Designing a Helical Minibinder for TraJ

The starting design was a 66-residue minibinder that laid two helices against a largely helical surface of the conjugal transfer protein TraJ from Alphaproteobacteria. All structures and effects described here came from computation, and none was confirmed by experiment.

Target sequence: MTAPKRMLLKAYVKPELHKRITDHAKRTKLSASRVVERVLETGKLPDQSLDQAILHLLEINADQARLGNLLLKGINEASDGHLVRQMQTLLKDVRSTQGQIKAKVARLRP

Starting binder sequence: MKISMEELRRKDAELKQEFRDLLMAFLSSSGSLSAEEQDEFTEKLVKILKKFFRVVLMITRQAEEQ

Predicted structure:
């Protein structure tokens, strides 16, 4: 009866990381595979959700700019002063939101 | 109830399309709306913008939790 079989995980890594892992394995008399396994068991797996959130916020900001331009076109074609004022308030809110998105992105990126 | 990043992306896309459709309809009418229609138009725009901001906040919160 053999121990549970380990599964193959294949990855390319930068040369300096490869050297760090192999050097550590030699110093500790462990296989490179066991070093990687130990690091993954005790380490924190990276999460790309921050990068994805930043990309989504930037996409939203760009689309908000386009929608703001369309709203401005509507303001210029509106014939009622009350409607113009309401749409100008909305445009100000869109631009304020764009500023807030840019600020959030700046705080999320180191 | 926790919303996934995929659901937030889908909601964002739906809100963008709804906003665009509403403005394009307004532009097609040459901006001629009754007082009641104007109130409905602006109310819908405000609601969509509030939902956009909520989506932004949810995305930011998920990112900050990482």
């Amino acid at each position: 009866m053999t121990a549970p079989k380990r599964m193959l995980l294949k990855a390319y890594v930068k040369p300096e990381l490869h050297k760090r892992i192999t050097d550590h394995a030699k110093r500790t008399k462990l296989s490179a595979s066991r070093v990687v396994e130990r690091v993954l068991e005790t380490g924190k797996l990276p999460d790309q959700s921050l990068d994805q959130a930043i990309l989504h916020l930037l996409e939203i900001n760009a689309d908000q700019a386009r929608l703001g331009n369309l709203l401005l076109k509507g303001i210029n074609e509106a014939s009622d002063g009350h409607l113009v004022r309401q749409m100008q308030t909305l445009l100000k809110d869109v631009r304020s939101t764009q500023g807030q998105i840019k600020a959030k992105v700046a705080r999320l990126r180191p | 109830m926790k919303i996934s990043m995929e659901e937030l992306r889908r909601k964002d896309a739906e809100l963008k399309q709804e906003f665009r459709d509403l403005l394009m309809a307004f532009l097609s009418s040459s901006g001629s709306l009754s007082a009641e229609e104007q109130d409905e138009f602006t109310e819908k725009l405000v609601k969509i913008l509030k939902k956009f901001f909520r989506v932004v906040l949810m995305i930011t919160r998920q990112a900050e939790e990482q």

The binder's first helix ran along the target from A53 and H56, past I60, D63 and L67, to L83 and M87. Its second helix returned by way of target L83, L90, V94, I101 and L108. Most contacts were nonpolar, though binder R9 made a hydrogen bond to target H56 and binder K16 formed a salt bridge with target D63. Every replacement was made in the binder, and each round was compared with the baseline, meaning the best design up to that point.

1. The first round made the replacement F19Y in the first helix, where the phenylalanine rested against target L67. Predicted binding was improved, and Y19 entered the baseline. The tyrosine kept the contact and added a hydrogen bond to the backbone of target L67. The likely advantage was that it preserved the aromatic ring while offering a hydroxyl to a nearby polar group.

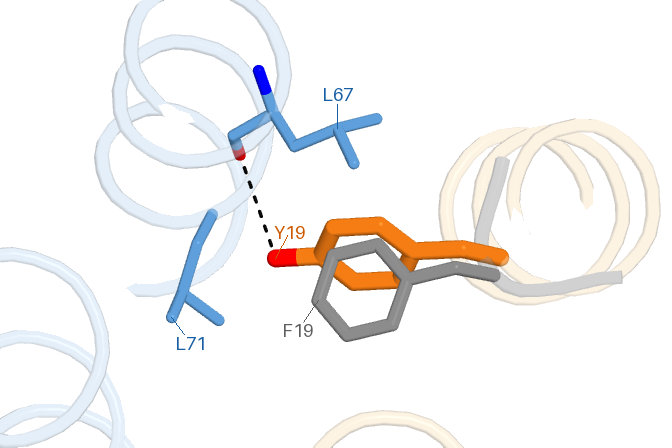
F19Y is shown beside target L67 and L71, with the old side chain in gray, the new one in orange and target residues in blue. The close-ups each come from a single predicted structure, whose polar contacts are dashed; the text goes by what most predictions agree on, which may be fewer bonds.

2. Q38Y/L45S altered the second helix, where Q38 touched target D80 and L83, and L45 lay against target L90. The pair was predicted to be severely damaging and was discarded. The variant could not be placed on the target with confidence, so its contacts were unknown. Serine may have removed needed nonpolar surface, or tyrosine may have fitted poorly, but the two effects could not be separated.

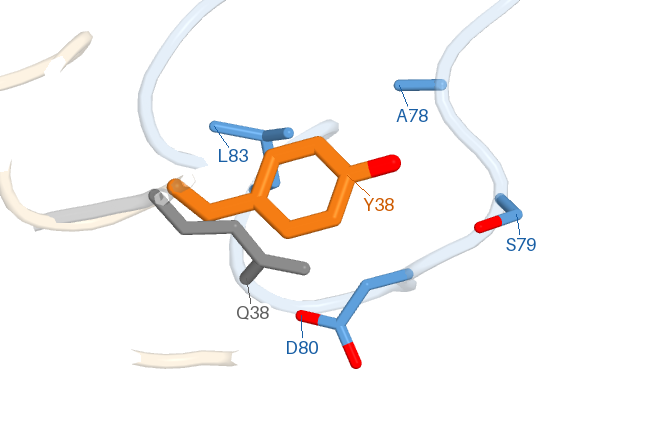
Q38Y is shown near target A78, S79, D80 and L83, with the variant overlaid on the earlier design's pose.

3. L23N/F26L changed neighboring turns of the first helix. L23 had contacted target L70 and L71, while F26 reached target G74, A78, L83 and M87. The variant was a far poorer predicted binder, and the baseline stood. Again no reliable pose emerged. Placing a polar amide against the target's leucines was a plausible cause, although this round alone could not distinguish it from the loss of the ring at position 26.

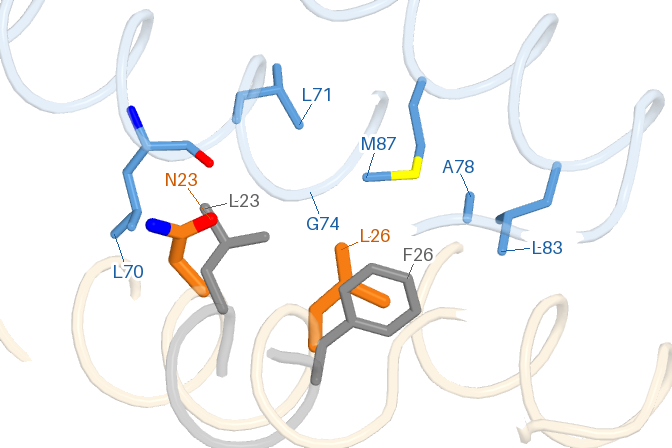
L23N/F26L is shown with target L70, L71, G74, A78, L83 and M87, the variant superimposed on the earlier design's pose.

4. F52L replaced a ring in the second helix that packed against target L67. It was predicted to diminish binding and was not kept. Leucine only grazed target L67, and more distant contacts, from binder Q38 to target D80 and binder A63 to target L108, also disappeared. Since both side chains are hydrophobic, the position probably needed the greater size and reach of the ring.

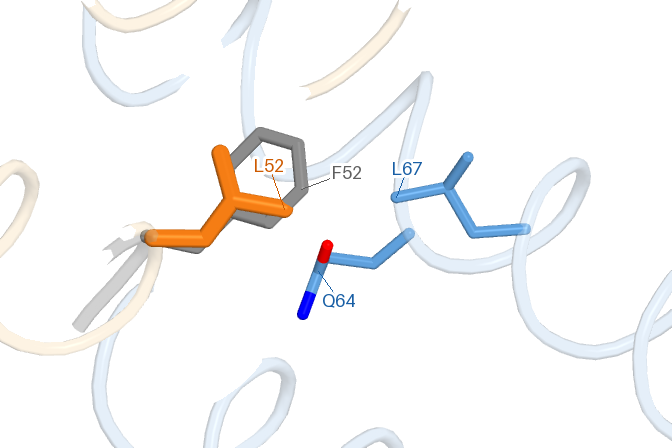
F52L is shown next to target Q64 and L67.

5. L27I/F53K involved both helices: L27 lay against target K73 and E77, and F53 against target Q100. The combination was predicted to be advantageous and became the baseline. I27 retained the old contacts and extended them to target L70 and G74, whereas K53 found no stable partner in this model. Isoleucine's branching may have suited the surface better, and lysine may have been more comfortable than phenylalanine in polar surroundings. Neither was tested alone.

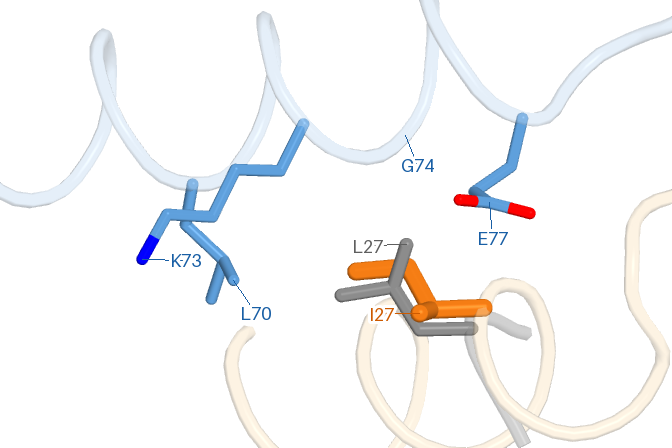
L27I is shown among target L70, K73, G74 and E77.

6. The next round combined R9F/K53R/E64W/Q66D. R9 touched target H56, K53 had no consistent contact, E64 formed a salt bridge with target R107, and the terminal Q66 rested on target S49. Predicted binding was reduced, so the set was dropped. F9 still met target H56, and W64 packed on target L108 in place of the salt bridge. R53 merely brushed target D93, S96, T97 and Q100, as D66 did target D47. Losing a charge pair and bringing two acids together could each have cost more than the new aromatic packing returned.

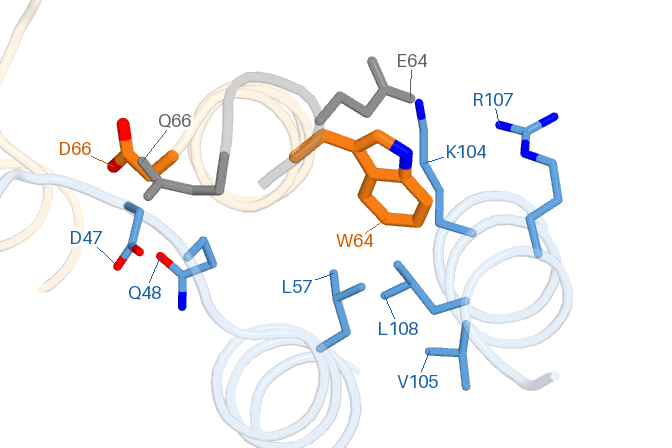
E64W and Q66D are shown with target D47, Q48, L57, K104, V105, R107 and L108.

7. M5L/V56I exchanged hydrophobic residues at one end of the interface, where M5 contacted target A53, and V56 contacted target I60 and I101. This was predicted to boost binding, and both replacements were carried forward. L5 touched target Q52 as well as A53, I56 kept the valine's partners, and binder R9 gained a salt bridge with target E59. Isoleucine's extra carbon may have filled the hydrophobic space more fully, though the gain belonged to the pair.

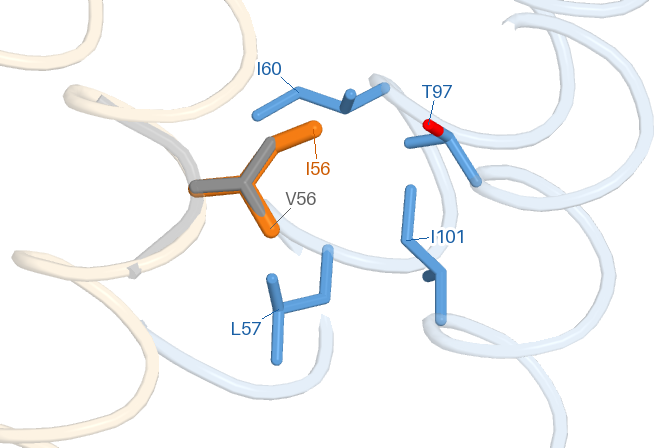
V56I is shown with target L57, I60, T97 and I101.

8. In L23M/Q38N/I56V/E65F, the outgoing residues were L23 on target L70 and L71, Q38 on target D80 and L83, I56 on target I60 and I101, and E65, which skimmed target K44. The result was a poorer predicted binder and was set aside. M23 kept its partners, but the shorter N38 lost target D80, V56 lost target I60, and F65 made no lasting contact. Binder R20 also left target L70. A new hydrogen bond from binder Y19 to the backbone of target L71 apparently did not make up for the thinner packing.

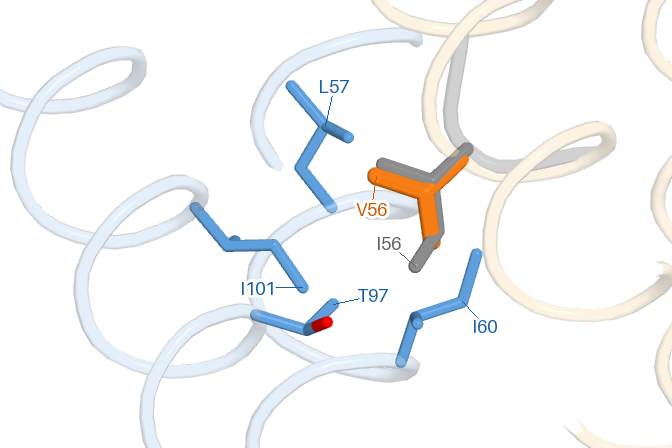
I56V is shown against target L57, I60, T97 and I101.

9. V46A shortened a side chain of the second helix that packed on target L90. Predicted binding was improved, and the baseline took the alanine. A46 scarcely touched target L90 and binder Y19 lost a contact with target L70, but binder T42 gained a hydrogen bond to target Q86. A smaller residue may have let the helix settle more favorably, and alanine also suits a helix better than valine does.

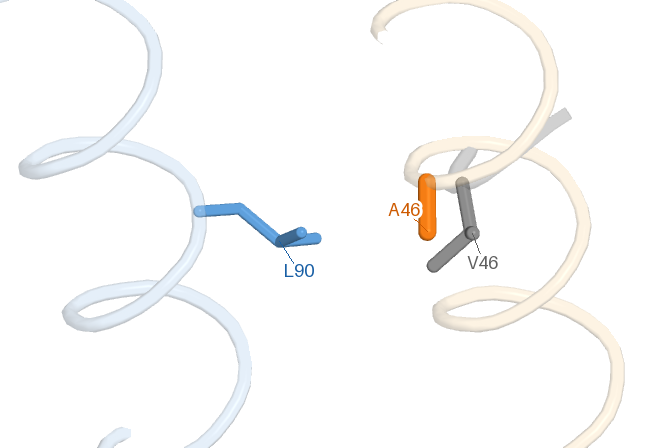
V46A is shown beside target L90.

10. T42K/K53E replaced the threonine that hydrogen-bonded to target Q86 and the lysine that by now formed a salt bridge with target D93. The pair was predicted to be damaging and was rejected. K42 lay along target Q86, T89 and L90 without the hydrogen bond, and E53 only brushed target T97 and Q100. Binder Q38 and D39 gained hydrogen bonds, but Y19 lost its backbone bond and F26 lost target G74 and A78. Reversing the charge near target D93 was a likely contributor, though it was not isolated.

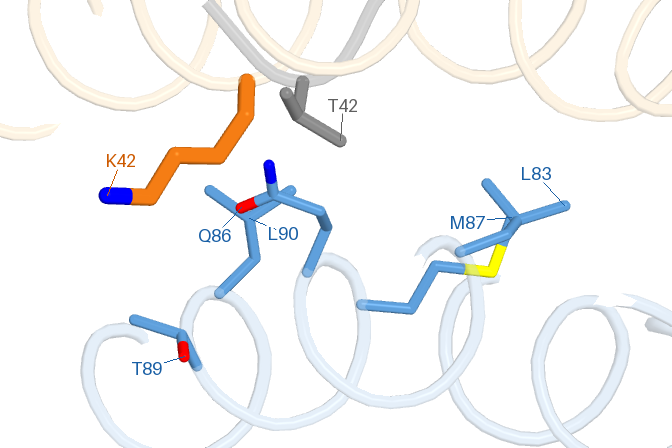
T42K is shown with target L83, Q86, M87, T89 and L90.

11. D12S/A13K changed adjacent residues of the first helix. D12 touched target I60 and sat close to the like charge of target D63, while A13 had no steady partner. The variant was a better predicted binder and became the baseline. S12 kept the contact with target I60, K13 formed a salt bridge with target E59, and binder M24 and I27 packed on target L70. Removing an acid and adding a base probably suited this acidic patch. The gain came although binder Y19 lost its backbone bond, I59 left target H56, and K16 approached the like charge of target R66.

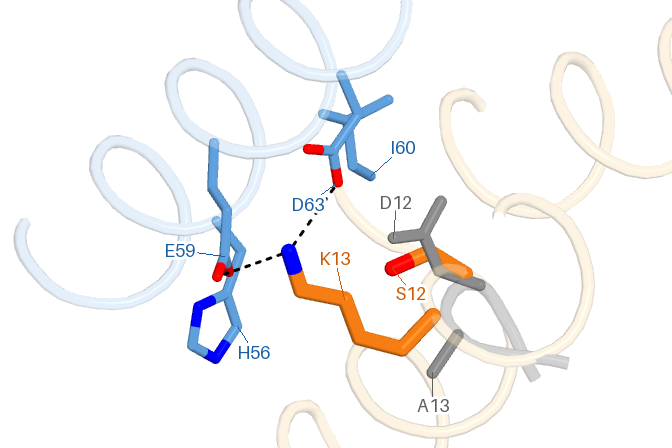
D12S/A13K is shown with target H56, E59, I60 and D63.

12. I27E/I56V replaced two isoleucines, the first touching target L70, K73, G74 and E77, and the second target I60, I101 and K104. Predicted binding was reduced, and both isoleucines stayed. E27 formed a salt bridge with target K73 but lay near the acidic target E77, and its packing was lost. Binder R20 and M24 also left target L70, and F26 left target G74. V56 kept its partners and added target L57, while binder D39 gained hydrogen bonds. The contacts therefore pointed more toward position 27, although valine at 56 had now appeared in two unfavorable sets.

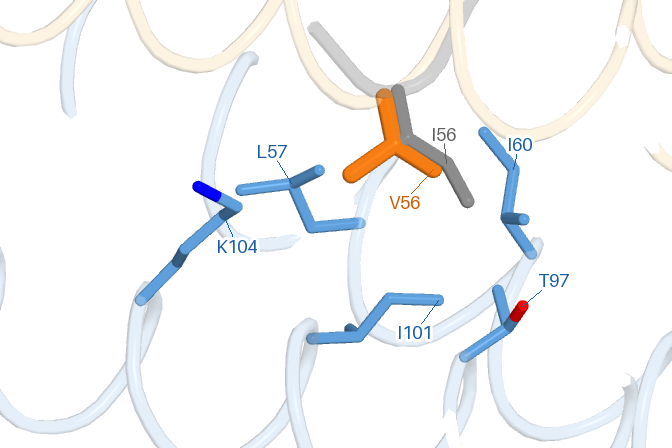
I56V is shown among target L57, I60, T97, I101 and K104.

13. The round that followed made R20H/F26L/F52W/L57N. R20 contacted target L70; F26 covered target G74, A78, L83 and M87; F52 met target I60 and L67; and binder L57 had no regular partner. The set was predicted to boost binding and was adopted whole. W52 spread across target I60, D63, Q64 and L67, and N57 hydrogen-bonded to target K104. H20 made only glancing contacts, L26 retained just target L83, and binder K16 lost its salt bridge. Binder Q38 gained a hydrogen bond to target D80, as D39 did to target H82 and Q86. A benefit from the larger ring would agree with round 4, but was not isolated. The acceptance of L26 here suggested that L23N had been the main liability in round 3.

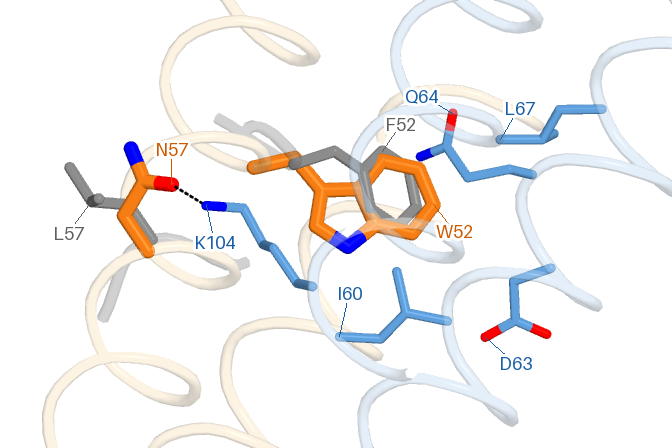
F52W and L57N are shown with target I60, D63, Q64, L67 and K104.

14. D39T replaced the aspartate that hydrogen-bonded to target H82 and Q86. Predicted binding was essentially unchanged, and the baseline kept D39. Threonine maintained the bond to target Q86 but not to H82, suggesting that neither the latter bond nor the negative charge was critical.

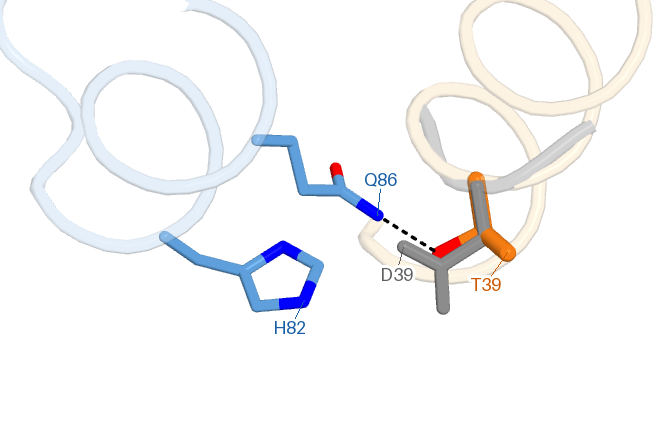
D39T is shown next to target H82 and Q86.

15. H20G/Q38R/L49N/A63G came next. H20 lightly touched target L67 and L70, Q38 bonded to target D80 and packed on L83, L49 lay on target D93 and V94, and A63 met target L108. The set was predicted to be tolerated, without clear gain, and was not carried forward. R38 formed a salt bridge with target D80, N49 hydrogen-bonded to target Q64, D93 and T97, and binder K16 regained its salt bridge with target D63. Both glycines made only faint contacts. The new polar interactions may have offset the lost packing and glycine's cost to helix stability.

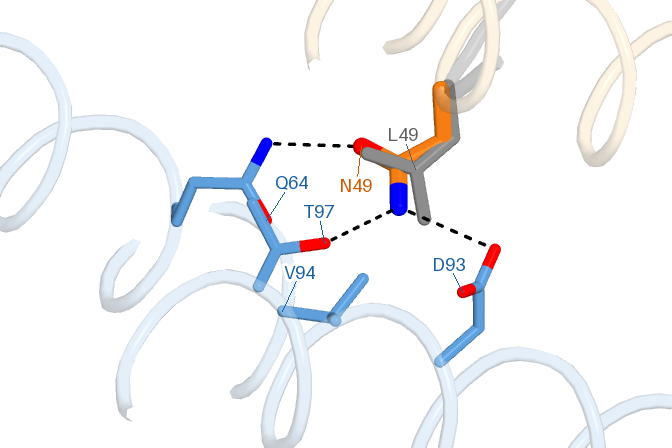
L49N is shown with target Q64, D93, V94 and T97.

16. I27H/A46S replaced I27, then packed on target L70, G74 and M87, and A46, which barely reached target L90. Predicted binding stayed about level, and the baseline was retained. H27 only grazed target G74, S46 remained at the edge of target L90, and binder M24 lost target L70. Serine preserved the small size at 46, but the contacts did not explain why the lost packing at 27 cost so little.

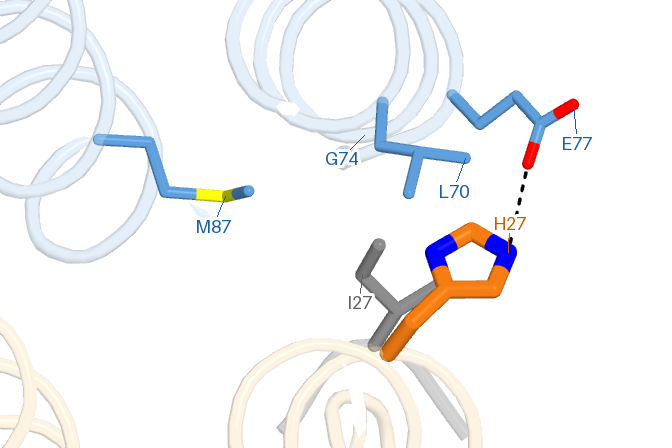
I27H is shown near target L70, G74, E77 and M87.

The best design overall was the one from round 13. It had a confidently modelled interface and was a far better predicted binder than the start, from which it differed by M5L/D12S/A13K/F19Y/R20H/F26L/L27I/V46A/F52W/F53K/V56I/L57N.

Final binder sequence: MKISLEELRRKSKELKQEYHDLLMALISSSGSLSAEEQDEFTEKLAKILKKWKRVINMITRQAEEQ

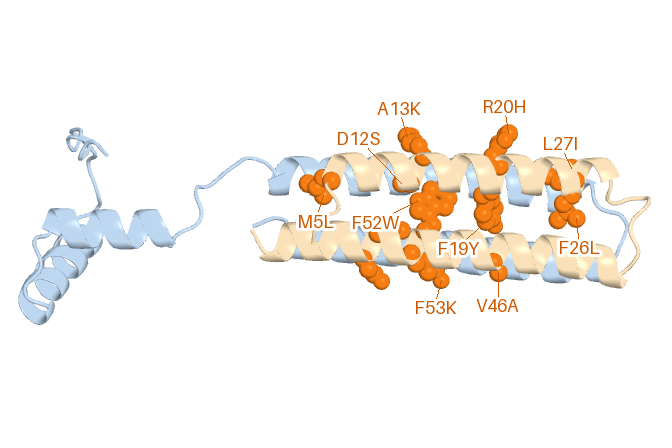
The final complex is shown with the target in pale blue, the binder in pale orange and side chains that differ from the start as orange spheres.

Against TraJ, the predictions favored a hydrophobic core with well-matched polar edges. The clearest evidence came from single replacements: tyrosine at binder position 19 and a large aromatic at 52, both against target L67, and a small residue at 46 beside target L90. Combined replacements supported leucine at 23 against target L70 and L71, leucine at 45 against target L90, and isoleucine at 56 against target I60 and I101. Around this core, the favored binder had a neutral residue at 12, bases at 9 and 13 facing target E59, lysine at 53 near target D93, and hydrogen-bonding residues at 42 and 57 for target Q86 and K104. Binder positions 20, 26, 39 and 49 appeared more flexible, and 27 accepted isoleucine or histidine.

The predictions argued against shrinking binder position 52 and, with less certainty because other replacements came along, against small polar residues at 23 or 45, tyrosine at 38 and valine at 56. They also disfavored designs that placed binder acids at 12, 27 or 53, near target D63, E77 and D93 respectively.